# A nanobody at the surface of toxin CcdB

The starting design is a 115-residue nanobody that lies against strands and loops of CcdB, a toxin from Enterobacterales. All structures here are computed, and each verdict reflects a prediction about the interface, not a measured affinity.

Target sequence: MCFQFDVYRNPSDRTLEYQPYFMIIQHDFYDDLSTRLIVPLSYHNHLRGHSNAATPLVNIEFQTYFLNTANITHVETKKLNNKNYVCNLRSARSSVLAGIDALITNT

Starting nanobody: EVQLVESGGGLVQTGDSLRLSCAASGSLSSDSTMAWFRQAPGKQRELVARVTSDGTAFYADFAKVRFTISRDTAKQTVYLQMSSLRPEDTAVYYCAVEDYDGIYWGQGTQVTVSS

The predicted pose of the binder on its target:
Amino acid sequence: MCFQFDVYRNPSDRTLEYQPYFMIIQHDFYDDLSTRLIVPLSYHNHLRGHSNAATPLVNIEFQTYFLNTANITHVETKKLNNKNYVCNLRSARSSVLAGIDALITNT
Amino acid sequence: EVQLVESGGGLVQTGDSLRLSCAASGSLSSDSTMAWFRQAPGKQRELVARVTSDGTAFYADFAKVRFTISRDTAKQTVYLQMSSLRPEDTAVYYCAVEDYDGIYWGQGTQVTVSS
């Protein structure tokens, strides 16, 4: 069972070097769906310039990453593996929602 | 802002045990992680162990057998129980706290293990 704001290690060899984690952003009310909306987490030092509302920062395993909100995508729920689970960042909810909102509404 | 105060370091003999403590002041989120790092002279700072708010612990390979991390969420305090200490454990031990909006470090406490 996965929950909103759960963070997983990225299992893809293709993108792991740039996006070590992803976060589930889908609300738990929709837990019967076969997919989950996610945002990749990218290394902070890959931001050209500085962070903004659409690229909020989070800390995972004592390193800083940004939510690559422009790259919202999905994963199949059945392919989520508990061994790749890292943490839940519910406390970042306001920051995450502001990032999505900034991208969609520019507010 | 979070401030961290370590205690419990000192000079001990090979084979001794030592318990480090670190108390955090200020507000921590319910999903914060507390950790111990160490830095020996001439080496990079390295993770010893970390513990999440739900009590799940992760250890560096060198620490898995001899060290135990724990936390008291009510006191906002993290502990490192070190057993069977060896001279190679000599280092400055740093307390660290990770919250979504910041990473905070203590000033460090010296642990010296003589042969």

Residues are numbered sequentially along each chain, not by an antibody scheme. The target's F62 is surrounded by nanobody residues T33, A35, F37, R50, A96, E98 and I103. CDR3 runs past the target's N59, and R50 in CDR2 forms a salt bridge with the target's E61. At a second patch, the nanobody's D31 and Y100 meet the target's stretch from L89 to A92.

Mutations are always in the nanobody, and each mutant is built on and compared with the current lead, the best design so far.

## CDR3 and the loops beside it

The first mutant is D31E + R50K + Y100L + G102Q. D31 hydrogen-bonds to the target's R90 and S91, R50 pairs with E61, Y100 rests on S91 and A92, and G102 grazes N59. The mutant underperforms in silico and has no reliable pose. Both charges are conserved, but altered reach or the lost aromatic ring could matter.

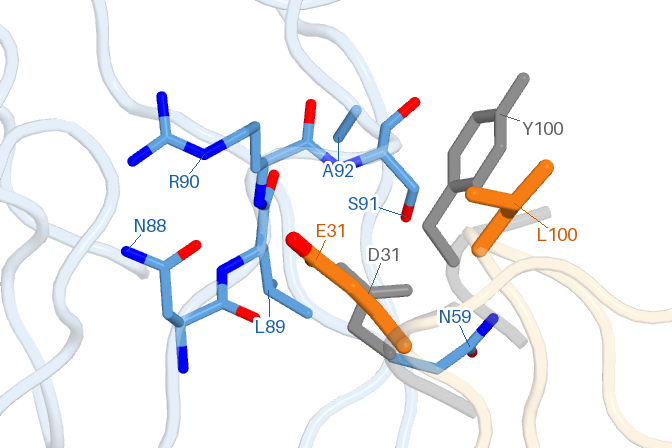
Y100L and D31E overlaid on the earlier pose near target N59 and N88–A92, with old side chains gray, new ones orange and target residues blue. In every panel, a dashed line is a polar contact in that particular model; the text counts only contacts that most of the models share.

A96I + E98N changes two neighbors of the target's F62. A96 packs against it, while E98 lies along N59–F62 and hydrogen-bonds to the backbone there. The pair is predicted to diminish binding. No dependable structure emerges, though a branched isoleucine might crowd the space beside F62.

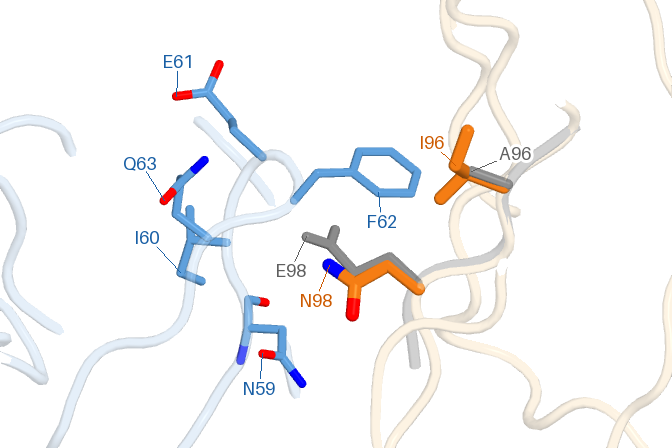
E98N and A96I overlaid on the earlier pose beside target N59–Q63.

V97F + E98N pairs the same asparagine with a change at V97, which only brushes the target's F62. This mutant outperforms the start in silico and becomes the current lead. N98 hydrogen-bonds to the backbone of N59 and F62, and the nanobody's Y100 gains contact with L89. F97 still hardly meets the target, so the likelier contributor is the neutral amide, which can both donate and accept hydrogen bonds. The result also casts suspicion on A96I in the previous mutant.

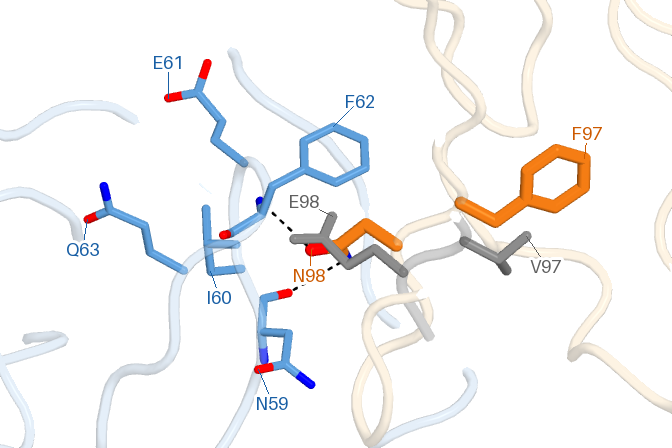
E98N and V97F beside target N59–Q63.

## CDR1 and the target's S91

In S29F + D31N, S29 is at the fringe of the target's S91, while D31 packs on L89 and S91 and hydrogen-bonds to R90 and S91. The combination is expected to hurt badly. Its pose is uncertain, leaving both the new bulk and the lost charge as possible causes.

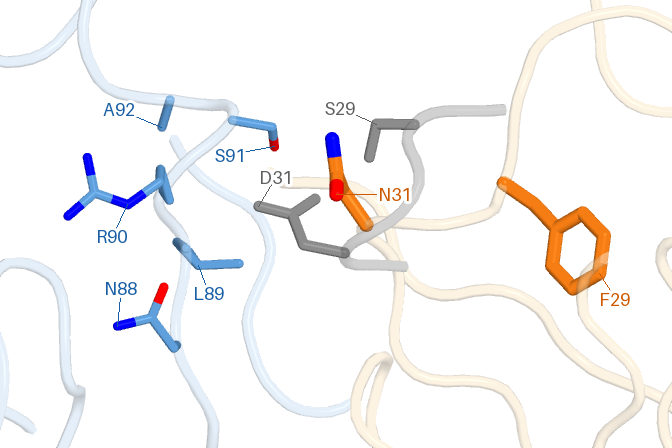
D31N and S29F overlaid on the earlier pose near target N88–A92.

## CDR3 along the target's N59–F62

A96E + N98S replaces the alanine against the target's F62 and the asparagine bonded to the nearby backbone. Predicted binding falls sharply, and the model cannot place the mutant with confidence. A carboxylate would be costly to bury beside a phenyl ring, and serine may be too short to reach both backbone partners.

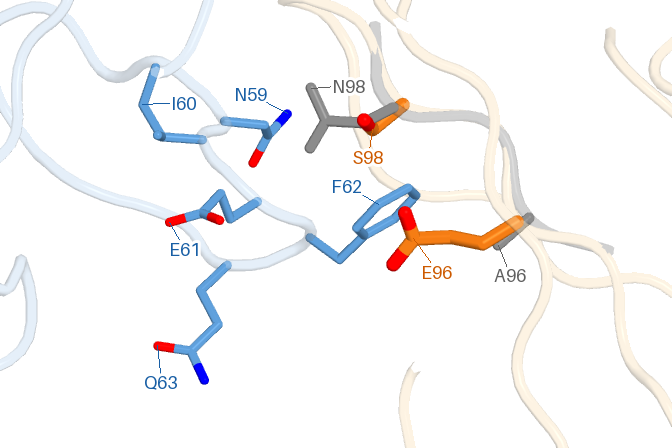
N98S and A96E overlaid on the earlier pose beside target N59–Q63.

N98D + Y100W alters that asparagine along with Y100, whose backbone bonds to the target's N59 and whose ring covers L89, S91 and A92. It underperforms by a wide margin in silico, without a trustworthy pose. Aspartate keeps asparagine's shape but lacks its hydrogen-bond donor and brings negative charge near the target's E61, either of which might count against it.

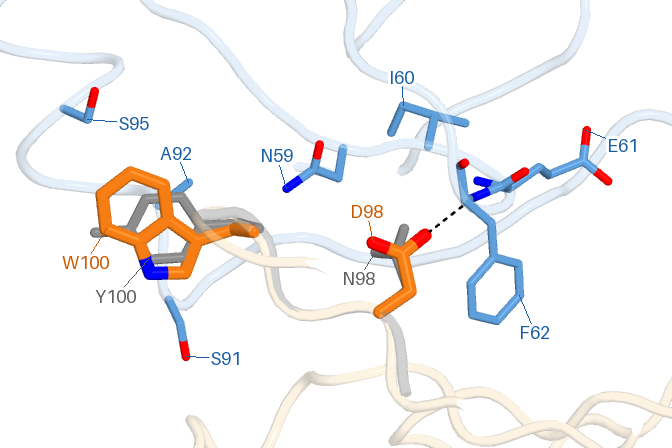
Y100W and N98D near target N59–F62, S91, A92 and S95.

A35I + A96I + N98S + D101T changes both alanines touching the target's F62, the backbone-bonded N98, and D101, which skims N59. These mutations are predicted to diminish binding greatly. No firm pose is available, but two isoleucines could overfill the hollow that receives F62, and serine again shortens position 98.

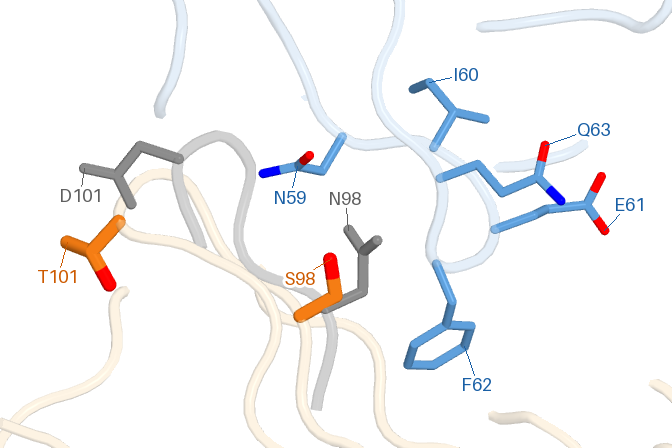
N98S and D101T overlaid on the earlier pose beside target N59–Q63.

N98Q + Y100W lengthens the amide lying against the target's N59 and F62 and enlarges the ring over S91 and A92. The pair is expected to hurt. Q98 nevertheless bonds to the backbone of N59, E61 and F62, while W100 reaches S95 and gives up L89. These contacts do not explain the decline, a reminder that added hydrogen bonds need not improve a design.

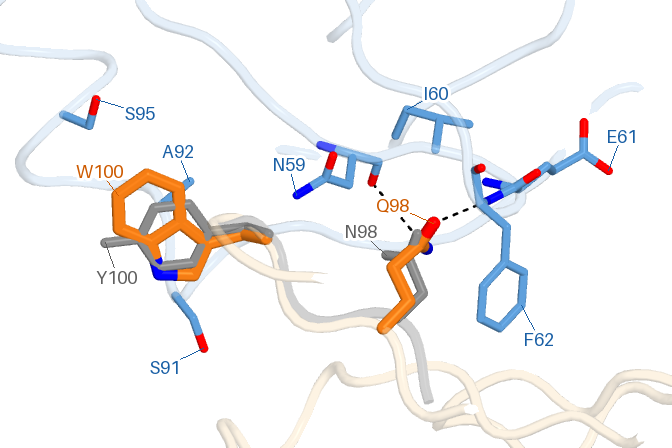
Y100W and N98Q near target N59–F62, S91, A92 and S95.

## CDR2 and the far end of CDR3

F58A + G102P involves two peripheral residues: the nanobody's F58 grazes the target's Y85 and V86, and G102 grazes N59. The mutant underperforms heavily in silico and cannot be positioned reliably. Such light contacts offer little explanation. Proline may distort CDR3 where glycine allowed flexibility, or the lost ring may have supported CDR2.

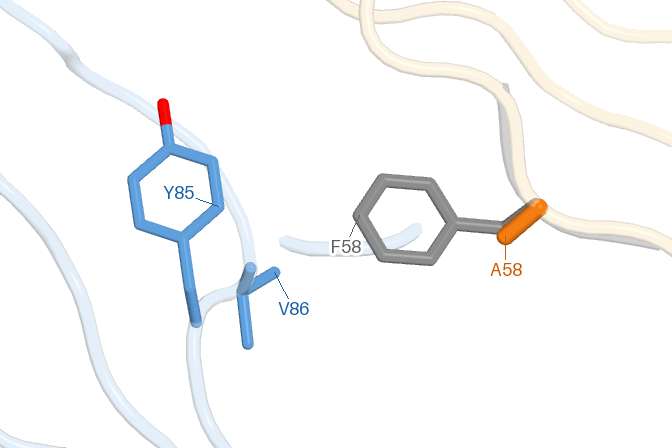
F58A overlaid on the earlier pose near target Y85 and V86.

With D54H + I103Y, D54 sits at the edge of the target's Y85, and I103 packs against N59, F62 and Q63. A large drop in binding is predicted. The pose is unresolved, but tyrosine may be too long for the space isoleucine fills.

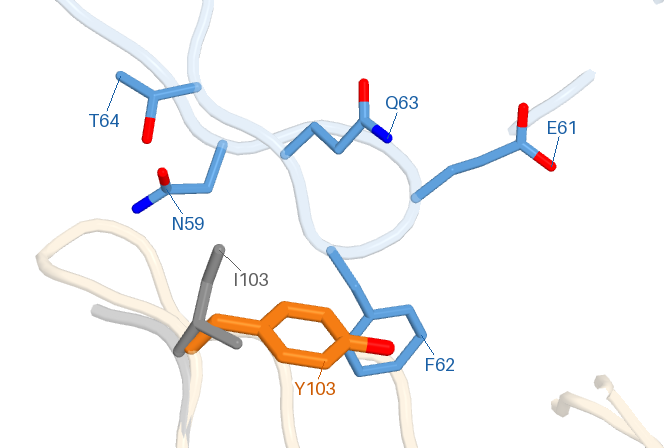
I103Y overlaid on the earlier pose near target N59 and E61–T64.

## The walls around the target's F62

F97W + N98I + D99V + Y100F rewrites the middle of CDR3. F97 brushes the target's F62, N98 bonds to the target backbone, and D99 and Y100 bond to N59 through their own backbones. This is expected to hurt severely, and no convincing pose results. Removing the polar side-chain groups may leave the target's backbone without partners.

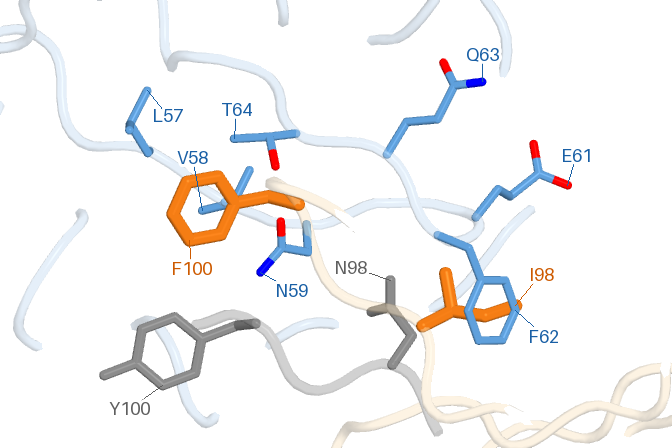
Y100F and N98I overlaid on the earlier pose near target L57–N59 and E61–T64.

T33L + F97V changes a threonine packed on the target's F62 and restores valine at position 97, which scarcely touches it. The pair is predicted to boost binding greatly and becomes the current lead. L33 packs on both E61 and F62, while V97 stays marginal. The nanobody's R50 no longer sits close to the target's like-charged R9, although Y100 loses its L89 contact and its backbone-to-backbone bond with N59. Leucine's larger nonpolar surface plausibly covers F62 better, but the reversion may contribute too.

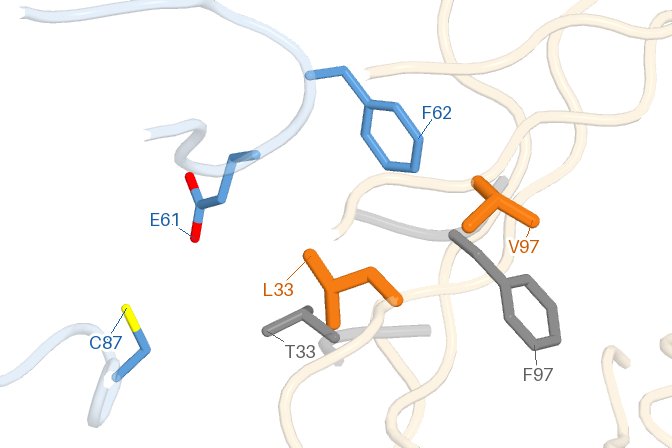
T33L and F97V near target E61, F62 and C87.

R50F + N98F + D101N + I103L touches the salt bridge to the target's E61, the backbone bonds of N98, the slight contact of D101 with N59, and the packing of I103 on N59, F62 and Q63. It falls far short of the current lead in silico, with no credible pose. Phenylalanines can supply neither the salt bridge nor the side-chain hydrogen bonds, a likely cost.

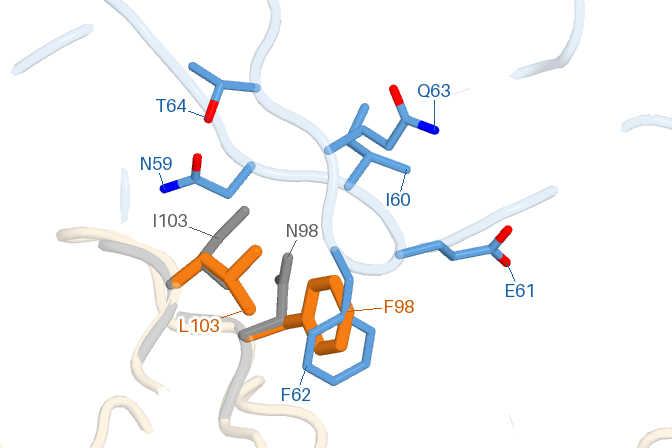
N98F and I103L overlaid on the earlier pose beside target N59–T64.

In S29A + D54E + N98E + D101R, S29 now hydrogen-bonds to the target's S91, N98 bonds to N59 and F62, D101 skims N59, and D54 has no lasting contact. The set is expected to hurt considerably. E98 bonds to the backbone of E61 and F62, as it did at the start, while A29, E54 and R101 make no stable contact. Also gone are the D31 bond to R90, the L33 packing on E61 and the Y100 bond to N59. The interface seems to loosen at both patches.

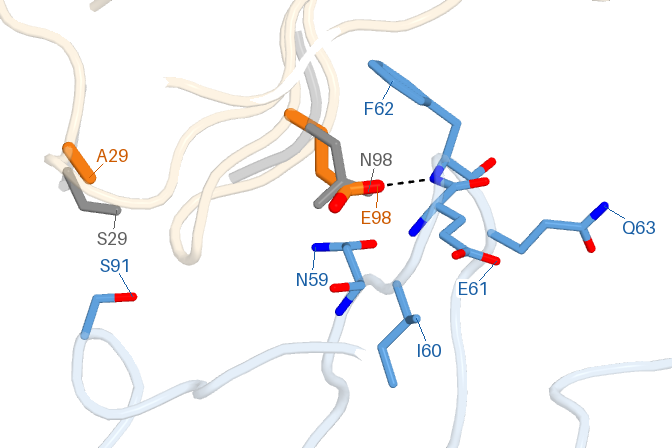
N98E and S29A near target N59–Q63 and S91.

L33F + R50Y + N98G + I103V changes three residues touching the target's F62, plus the arginine paired with E61. Binding is predicted to diminish steeply, and the placement is uncertain. Tyrosine removes the positive charge, glycine removes the amide, and valine shrinks one wall, so several causes are plausible.

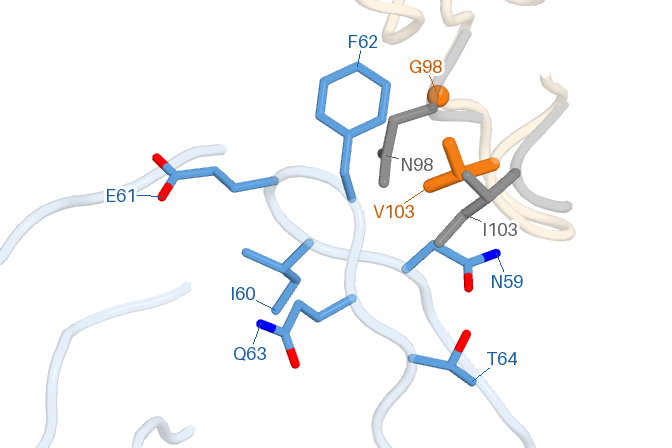
I103V and N98G overlaid on the earlier pose beside target N59–T64.

## Between the target's N59 and S95

D31E + S32A + Y100W + D101R spans both patches. D31 meets the target's L89, R90 and S91, S32 has no persistent contact, Y100 bonds to N59 and rests on S91 and A92, and D101 grazes N59. The mutant outperforms the current lead in silico and replaces it.

W100 extends to the target's S95 and recovers the backbone-to-backbone bond with N59. The backbone of R101 also bonds to N59, N98 adds packing on I60, and E31 keeps L89 and a bond to S91. A32 stays out of contact. In exchange, S29 and D99 lose their hydrogen bonds, and R50 loses its packing on E61 and again approaches R9. CDR3 may simply be better seated. E31, W100 and R101 each appeared in poorer mutants, so their value may depend on their company, such as N98.

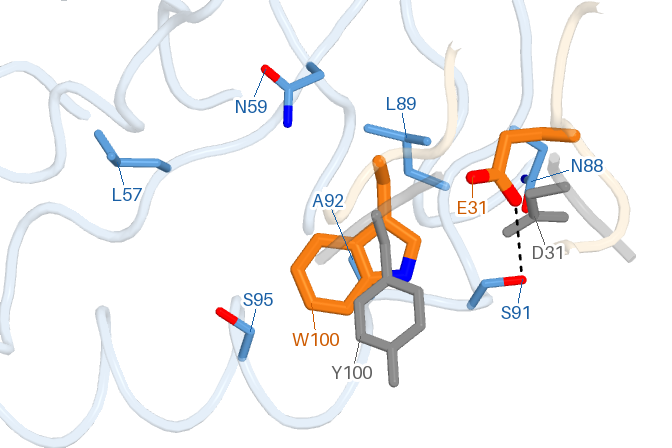
Y100W and D31E near target L57, N59, N88, L89, S91, A92 and S95.

V97F + N98L alters the valine at the margin of the target's F62 and the asparagine lying along N59, I60 and F62. It is expected to hurt a great deal, and the pose is unreliable. F97 was tolerated in an earlier lead, which points toward leucine: it resembles asparagine in shape, but its side chain cannot hydrogen-bond.

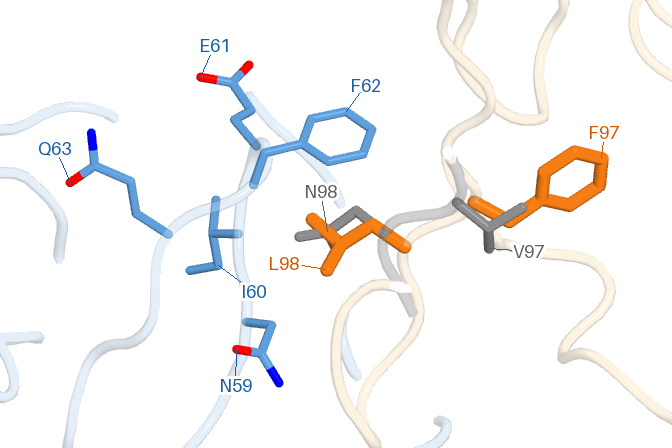
N98L and V97F overlaid on the earlier pose beside target N59–Q63.

E31D + R101S shortens both the glutamate that contacts the target's L89 and S91 and the arginine whose backbone bonds to N59. This pair underperforms in silico. D31 keeps only its packing on L89, and S101 hardly reaches N59. The two lost hydrogen bonds may account for it, although aspartate did bond to S91 in earlier leads, so length alone is not the explanation.

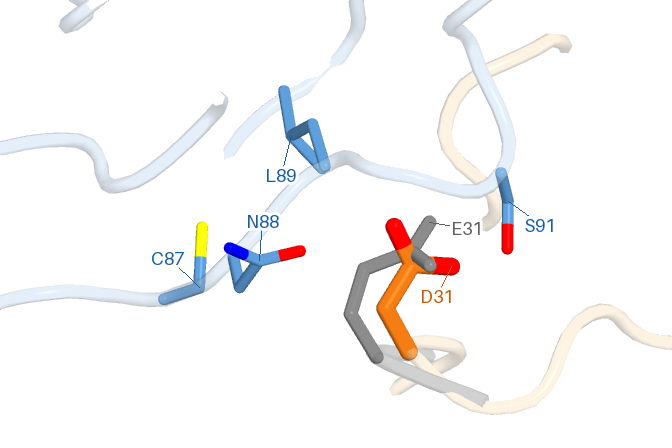
E31D near target C87, N88, L89 and S91.

S29Q + S30D + N98T + D99S changes two serines grazing the target's S91, the backbone-bonded N98, and D99, now only lightly touching N59. The prediction is for much weaker binding. T98 packs on F62 but makes no hydrogen bonds, D30 loses contact, and S99 remains marginal. New packing of Q29 on S91, R50 on F62 and W100 on L89 apparently cannot make up for the missing bonds.

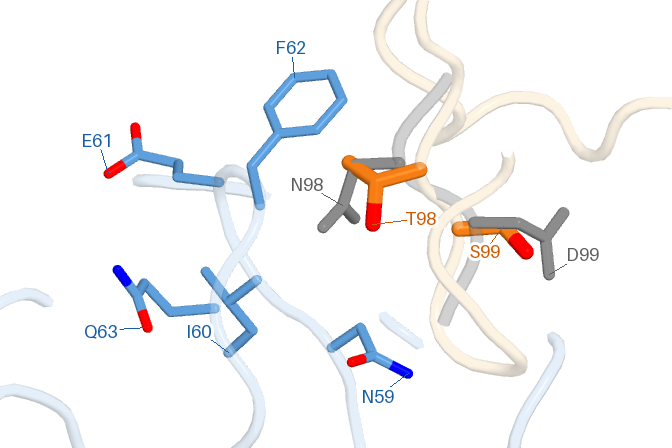
N98T and D99S beside target N59–Q63.

## The interface as a whole

The best design carries D31E + S32A + T33L + E98N + Y100W + D101R. It far outperforms the start in silico, and its interface is predicted with confidence.

Final nanobody: EVQLVESGGGLVQTGDSLRLSCAASGSLSSEALMAWFRQAPGKQRELVARVTSDGTAFYADFAKVRFTISRDTAKQTVYLQMSSLRPEDTAVYYCAVNDWRGIYWGQGTQVTVSS

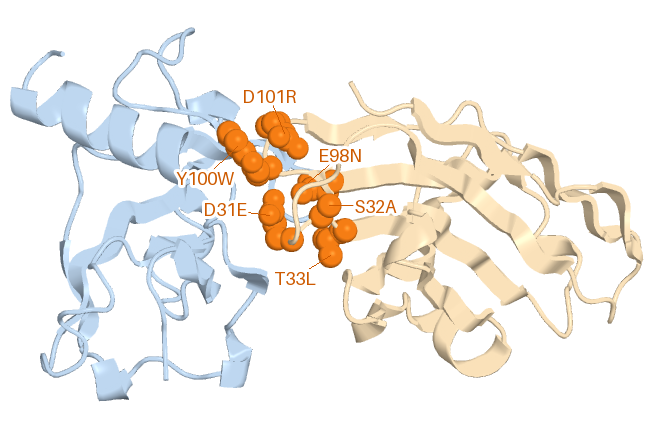
The final complex, with the target pale blue, the nanobody pale orange, and side chains that differ from the start as orange spheres.

No mutation was tested alone, so preferences at single positions are inferences. The predictions favor a close, nonpolar enclosure for the target's F62, formed by the nanobody's L33, F37 and I103 with small alanines at 35 and 96. Along the target's N59–F62 backbone, they favor a short, neutral amide: every mutant that replaces N98 fares worse. They also favor keeping R50 paired with the target's E61, and a CDR3 backbone that bonds to N59.

At the second patch, the favored designs place an acidic residue at 31 against the target's L89 and S91, and a large aromatic at 100 over S91 and A92, with tryptophan reaching S95. The changes to avoid, on these predictions, are bulk or charge at 96, hydrophobic or acidic replacements for N98, loss of the arginine at 50, and probably proline at 102.